Interviewer: The target is the bacterial LPS export ABC transporter periplasmic protein LptC.

Target sequence: MTTIISIVTAISMKGSKQALPKPVLQQLPQNIDVAMHKARFTEMSDGTTVWELVAERADYDKNGEVAFLSGIRMEFAKTRSVGAIVVTAAQGEYSSKSRNVRLRGKVHVTTESGASVETESVDYLAATSQFRTAEPVLFRHQRLALAAKGMEFDVMDQKARFHRSVDATVAGL

Starting minibinder: SDDDDELDLDMDLLEQTIFRANEAARGGGDDEARRIFLRFFARMLKQMLRELRRSGGDDPEDRRRAERVTDRFMRALERALAR

Structure prediction before any mutation:
Amino acid sequence: MTTIISIVTAISMKGSKQALPKPVLQQLPQNIDVAMHKARFTEMSDGTTVWELVAERADYDKNGEVAFLSGIRMEFAKTRSVGAIVVTAAQGEYSSKSRNVRLRGKVHVTTESGASVETESVDYLAATSQFRTAEPVLFRHQRLALAAKGMEFDVMDQKARFHRSVDATVAGL
Amino acid sequence: SDDDDELDLDMDLLEQTIFRANEAARGGGDDEARRIFLRFFARMLKQMLRELRRSGGDDPEDRRRAERVTDRFMRALERALAR
Repeated sequence: MTTIISIVTAISMKGSKQALPKPVLQQLPQNIDVAMHKARFTEMSDGTTVWELVAERADYDKNGEVAFLSGIRMEFAKTRSVGAIVVTAAQGEYSSKSRNVRLRGKVHVTTESGASVETESVDYLAATSQFRTAEPVLFRHQRLALAAKGMEFDVMDQKARFHRSVDATVAGL
Repeated sequence: SDDDDELDLDMDLLEQTIFRANEAARGGGDDEARRIFLRFFARMLKQMLRELRRSGGDDPEDRRRAERVTDRFMRALERALAR
């Protein structure tokens, strides 16, 4: 299995005179070497896309090992049971070593099948293809709503595990 | 099992349940669609109760209270399903 992650700096080539991208290199913190707008990250497995992530801004550290992201949309390709999975968040981090993604700030997950999750933060663990959070979550799908403290979701198995304080309701009882 | 109060949700089973309920509703069987969801919900509640009993909980009084509430709710659900 070959995993390929690609980073694409997007946009400014044809809109440079519109000047929306700023010359951020002059204002970078000491630990940031490269800043990008509309950065794109892609993970592939066996020639197929596993997920893509677009960030409005990505700031790489001096070694290029961590990207600090803002304005995030992450999408997993069609999965077996719930279909495509889209995650949005205000902030995050991508590690090129582990390929893990950390997401924070009004994290919202939706699936093609119509499920949703709301939480404050979530980590994607590439080694196990698993989303994990210890924060309170609110899961909804059709008439079912689940609130819990902590959740895991295995992308390969399509199984969710809700941790402590699970409170479930079904509409129309 | 691994943790207290843990609930495993198989998304294949949930999607199948939603599909069956929606098909029943399209055929004019709103009562049948409701029963399909209620049976799924009852399974989830039974799983949660079993995990609570097995784990022991931190406070016996809180556990007994939770069991009483769950039992009342399960009885109400069973009555609705028998309707």

Designer: Every structure and binding outcome here is computed, not measured.

Interviewer: In the first trial, is L7Y + L9S predicted to let the binder engage the target more strongly?

Designer: No, less strongly. The binder's L7 packs against target L146 and V166, and its L9 against target F139 and F162, while their backbones pair with a target strand. The variant cannot be placed with confidence. Tyrosine may crowd this greasy patch, or serine may leave it uncovered; the paired edits prevent telling which.

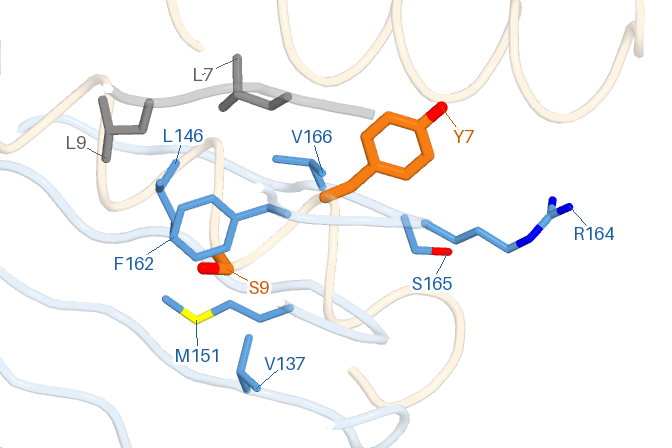
L7Y + L9S overlaid on the earlier pose near target L146, F162 and V166, with old side chains gray, new ones orange and target residues blue. Only one of the repeated predictions is pictured each time, with dashes for its possible hydrogen bonds; the text follows the consensus of the predictions, so the two can differ.

Interviewer: Is F41→Y expected to make a poorer binder than the parent sequence?

Designer: No, a far better one. The binder's F41 rests against target V170. Tyrosine keeps that contact, extends it to target A168 and T169, and hydrogen-bonds to the A168 backbone. Adding a hydrogen-bonding tip while keeping the ring probably explains the gain. Binder D2 also settles against target R164. The edit joins the parent sequence.

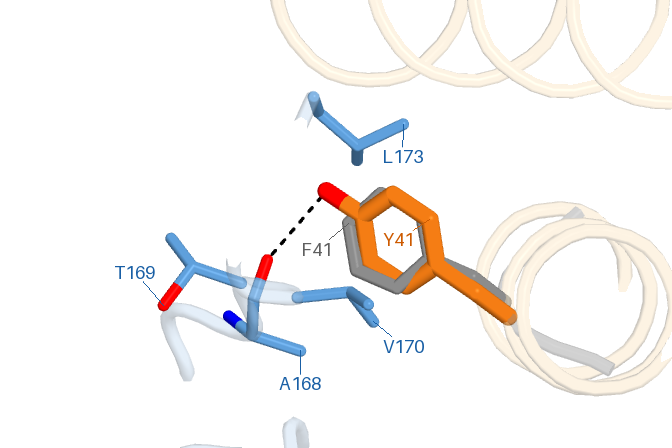
F41→Y beside target A168, T169 and V170.

Interviewer: Consider D2→P. Does it raise, lower or preserve predicted binding?

Designer: It lowers it sharply. Binder D2 lies against target R164, which proline only grazes, and binder Y41 loses touch with target T169. Removing a negative charge near arginine, or stiffening the loop, may be costly in this setting. The parent sequence stays.

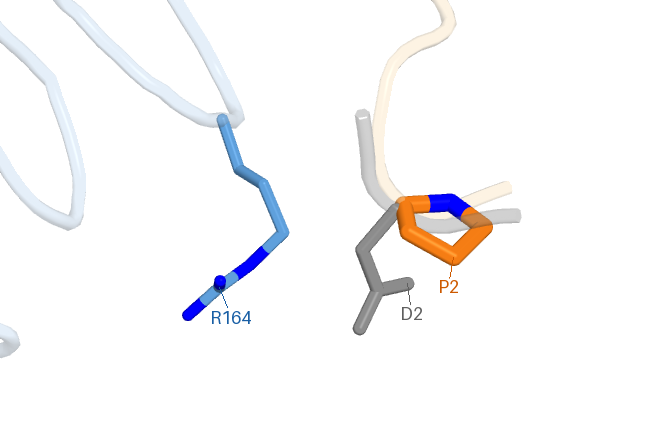
D2→P beside target R164.

Interviewer: Is modelled binding lower or higher after L9→I + D62→E?

Designer: Much lower. Binder I9 keeps the backbone bond to target A160 and the packing on F162, but both it and binder M11 lose target F139. Binder R72 also loses its salt bridge to target D167. Neither residue at binder position 62 makes steady contact. Isoleucine's earlier branching may fit less well, though that edit isn't tested alone.

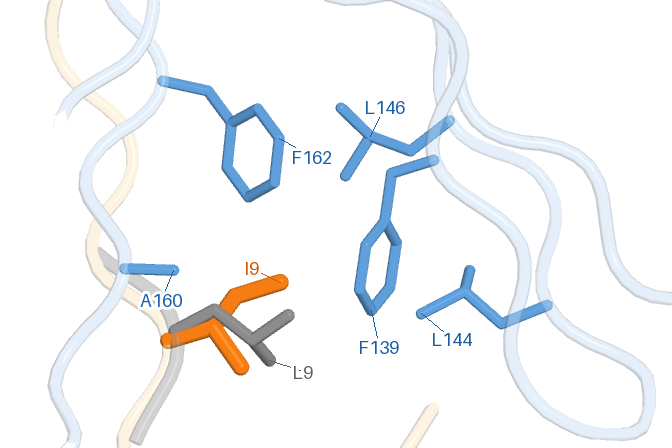
L9→I near target F139, A160 and F162.

Interviewer: Imagine a version differing only by G28→K + A76→K. How would its predicted affinity compare?

Designer: Far higher. Binder A76 has no steady target contact, whereas lysine reaches target D167 for a salt bridge and hydrogen-bonds to the A168 backbone, a bond that binder Y41 gives up. Binder D30 also pairs with target R143, although L9 and L14 lose some packing. Binder position 28 stays clear of the target. K76 looks the likelier contributor, but the edits arrive together and both are carried forward.

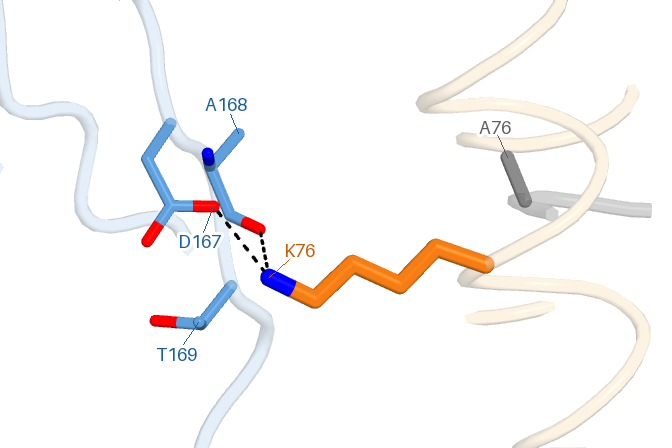
A76→K near target D167 and A168, with the earlier binder overlaid on the new pose.

Interviewer: I need a binder at least as good as the parent sequence. Is N22→H + L77→Y predicted to clear that bar?

Designer: No, it falls far short. At binder position 22, histidine packs against target Q142, which asparagine only brushes. But binder L77 sits on target V170, and tyrosine holds no steady contact there. Binder D5 and R34 lose packing too. The lost hydrophobic fit may outweigh anything histidine adds.

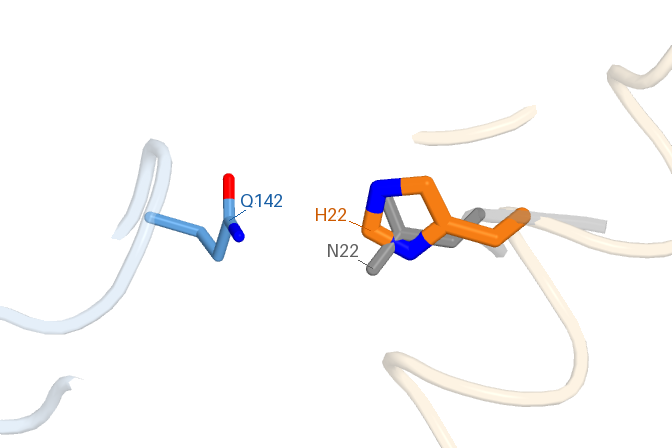
N22→H beside target Q142.

Interviewer: Will L38→K let the binder engage the target more strongly in the model?

Designer: No, much less strongly. Binder L38 also packs on target V170, while lysine finds no lasting partner. Binder Y41 loses a hydrogen bond to the target H141 backbone, and binder V69 leaves target V166. A charged side chain seems ill suited to covering valine's nonpolar surface.

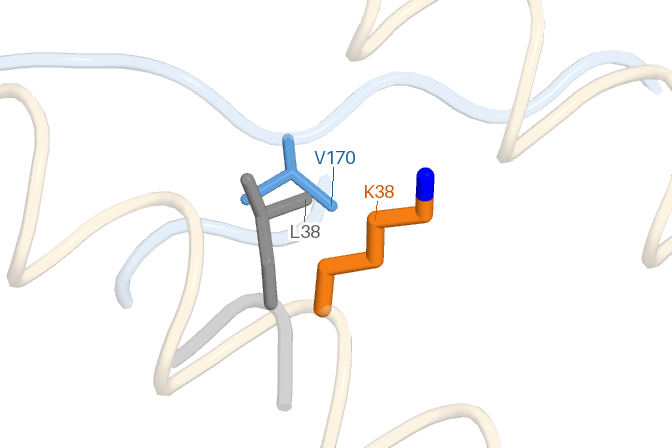
L38→K near target V170.

Interviewer: Is the L9→Q + F37→Y variant a poorer predicted binder than the parent sequence?

Designer: Yes, far poorer, and its placement is uncertain. In the parent sequence, binder L9 packs against target F162 and binder F37 against target R143. Glutamine brings a polar amide to an aromatic surface, a plausible penalty, but the added hydroxyl on residue 37 could matter too.

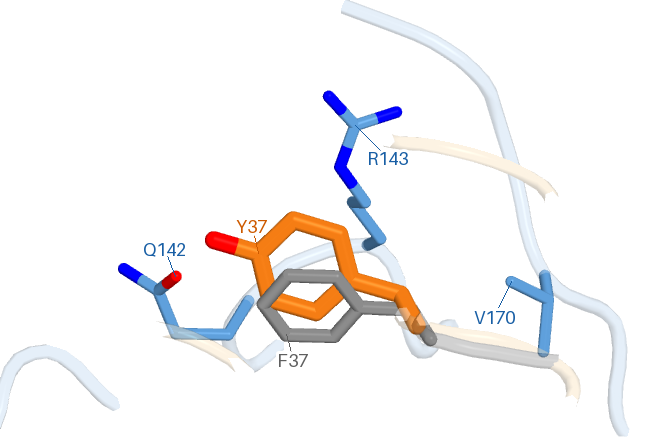
F37→Y overlaid on the earlier pose near target Q142, R143 and V170.

Interviewer: Consider R34→S. What happens to computed binding?

Designer: It drops steeply, again without a reliable pose. Binder R34 hydrogen-bonds to the target V170 backbone and lies along A171 and G172. Serine is probably too short to do either job, leaving that end of the target unsupported.

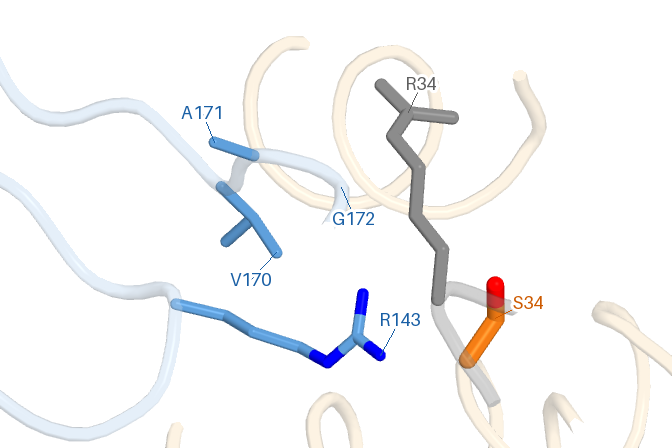
R34→S overlaid on the earlier pose near target V170, A171 and G172.

Interviewer: Is predicted binding lower or higher after D2→P on the current parent sequence?

Designer: Neither; essentially the same. Binder D2 now only skims target R164, so there may be little to lose, and proline packs on target S165 and forms a backbone hydrogen bond with it. An edit's cost evidently depends on its surroundings. The parent sequence keeps D2.

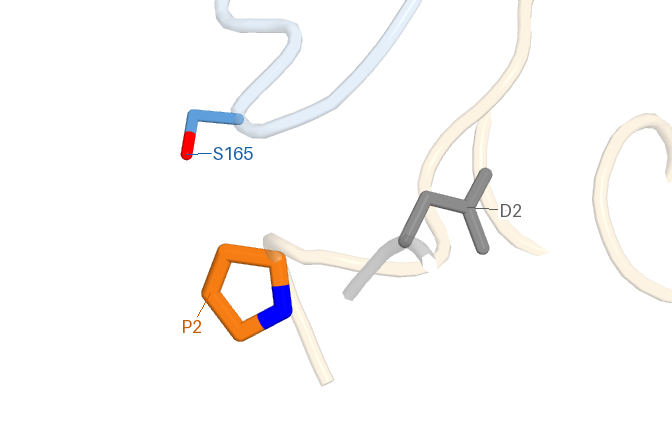
D2→P beside target S165, with the earlier binder overlaid on the new pose.

Interviewer: Imagine E6→Y + M11→P. How would the expected affinity compare?

Designer: Much lower. At binder position 6, tyrosine packs on target R161 and H163 but forfeits glutamate's salt bridge to R161. Binder M11 packs against target V82, F139 and Q158, with a backbone bond to Q158. Proline touches target S81, Q158 and K159, missing the hydrophobic partners, and has no backbone hydrogen to donate. Either edit could account for the drop.

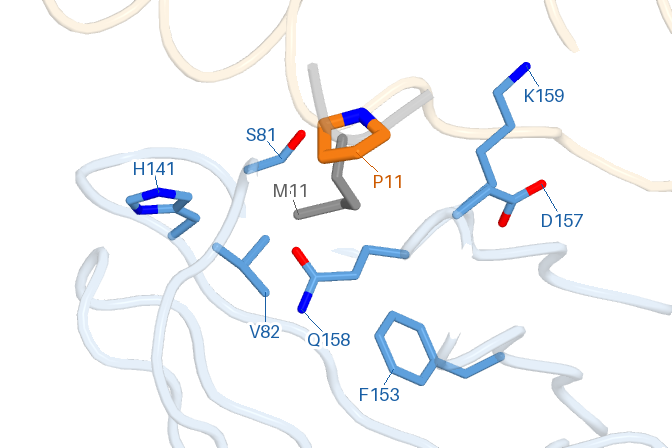
M11→P near target S81, V82, Q158 and K159.

Interviewer: Is E6→K + Y41→W predicted to at least match the parent sequence?

Designer: No, it falls well below. Binder K6 puts a positive charge beside target R161, replacing attraction with likely repulsion. Binder Y41 now hydrogen-bonds to the backbone of target H141 and Q142 and packs on L144 and V170; tryptophan keeps only L144. Both edits look unfavorable, and their shares can't be separated.

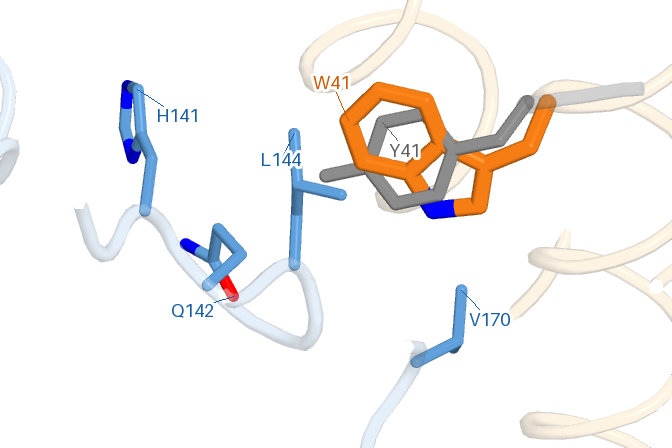
Y41→W near target H141, Q142, L144 and V170.

Interviewer: Should A66→Q let the binder engage the target more strongly, according to the predictions?

Designer: Yes, more strongly. Binder A66 makes no steady contact, and glutamine only just reaches target R161, which hardly explains the gain. The effect may be indirect: binder E6 now packs against and hydrogen-bonds to target H163, and binder D2 gains a backbone bond with target S165. The edit is kept.

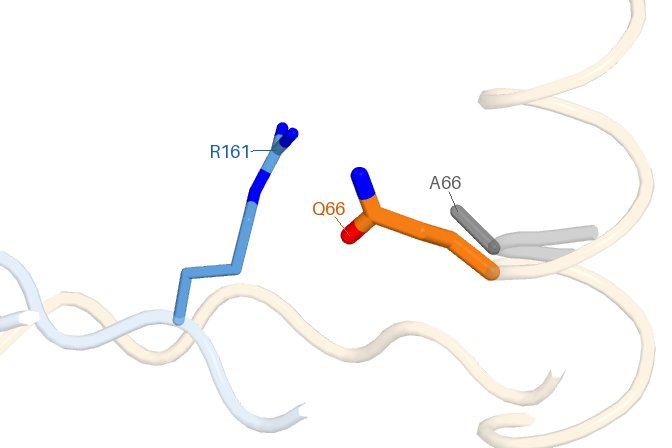
A66→Q near target R161.

Interviewer: Does R72→V give a poorer binder in the model?

Designer: Yes, a poorer one. Binder R72 hydrogen-bonds to the target V166 backbone. Valine is short, lacks a side-chain donor and makes no steady contact. Binder E6 also lets go of target H163. New packing between binder F73 and target T169 apparently doesn't compensate.

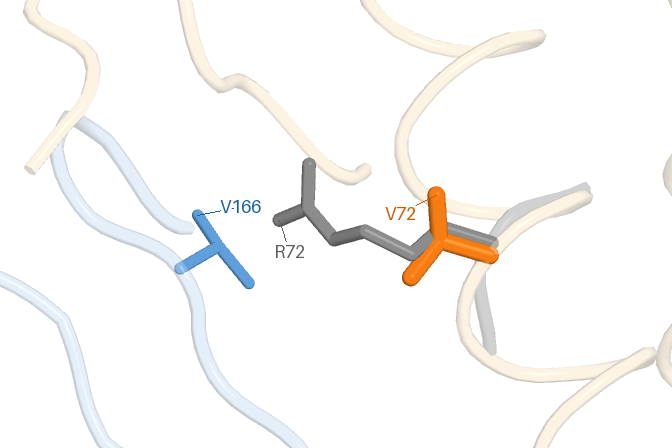
R72→V near target V166.

Interviewer: Consider N22→M + Q47→E. Does it raise, lower or preserve predicted binding?

Designer: It roughly preserves it. Methionine at binder position 22 merely grazes target Q142, as asparagine does, and binder position 47 has no steady contact either way. A little packing is lost elsewhere. These positions seem peripheral, and neither edit is kept.

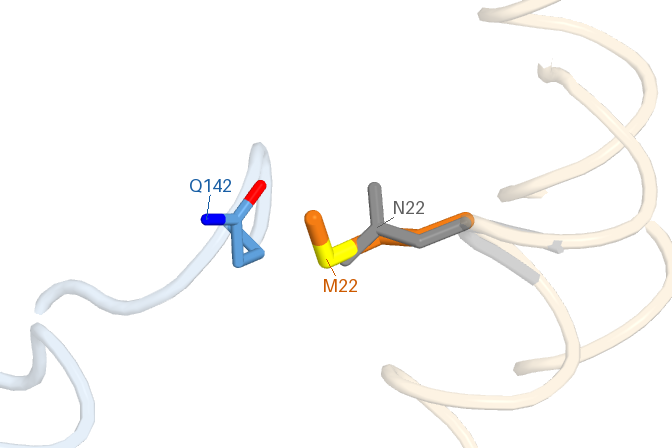
N22→M beside target Q142.

Interviewer: Which design is best overall?

Designer: The one carrying F41→Y + G28→K + A76→K + A66→Q. It is predicted to bind far better than the start, with a confidently modelled interface.

Final sequence: SDDDDELDLDMDLLEQTIFRANEAARGKGDDEARRIFLRFYARMLKQMLRELRRSGGDDPEDRRRQERVTDRFMRKLERALAR

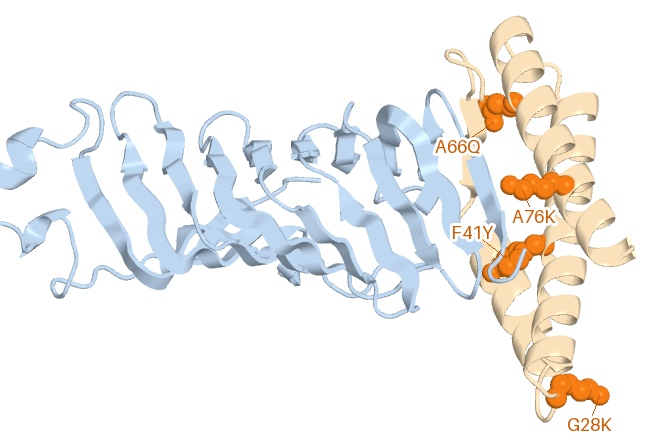
The final complex, with the target pale blue, the binder pale orange and side chains that differ from the start as orange spheres.

Interviewer: What does this target want from a binder?

Designer: The predictions favor a binder strand paired with the target backbone around A160 and F162, with binder L7, L9 and M11 covering target V166, F162 and F139. Binder L38 and L77 supply hydrophobic cover for target V170, and tyrosine at binder position 41 combines packing with hydrogen bonds to the target backbone.

Around that core, they favor long, basic binder side chains: R34 along target G172, R72 reaching the V166 backbone and K76 beside D167. Acidic binder residues D8, D12 and D30 complement target R161, R80 and R143, and binder Q66 appears to help indirectly.

They disfavor a charge at binder position 38 and short side chains at 34 or 72. Paired edits also suggest avoiding polar residues or isoleucine at binder position 9, proline at 11, tryptophan at 41, tyrosine at 7 or 77, and a positive charge facing target R161.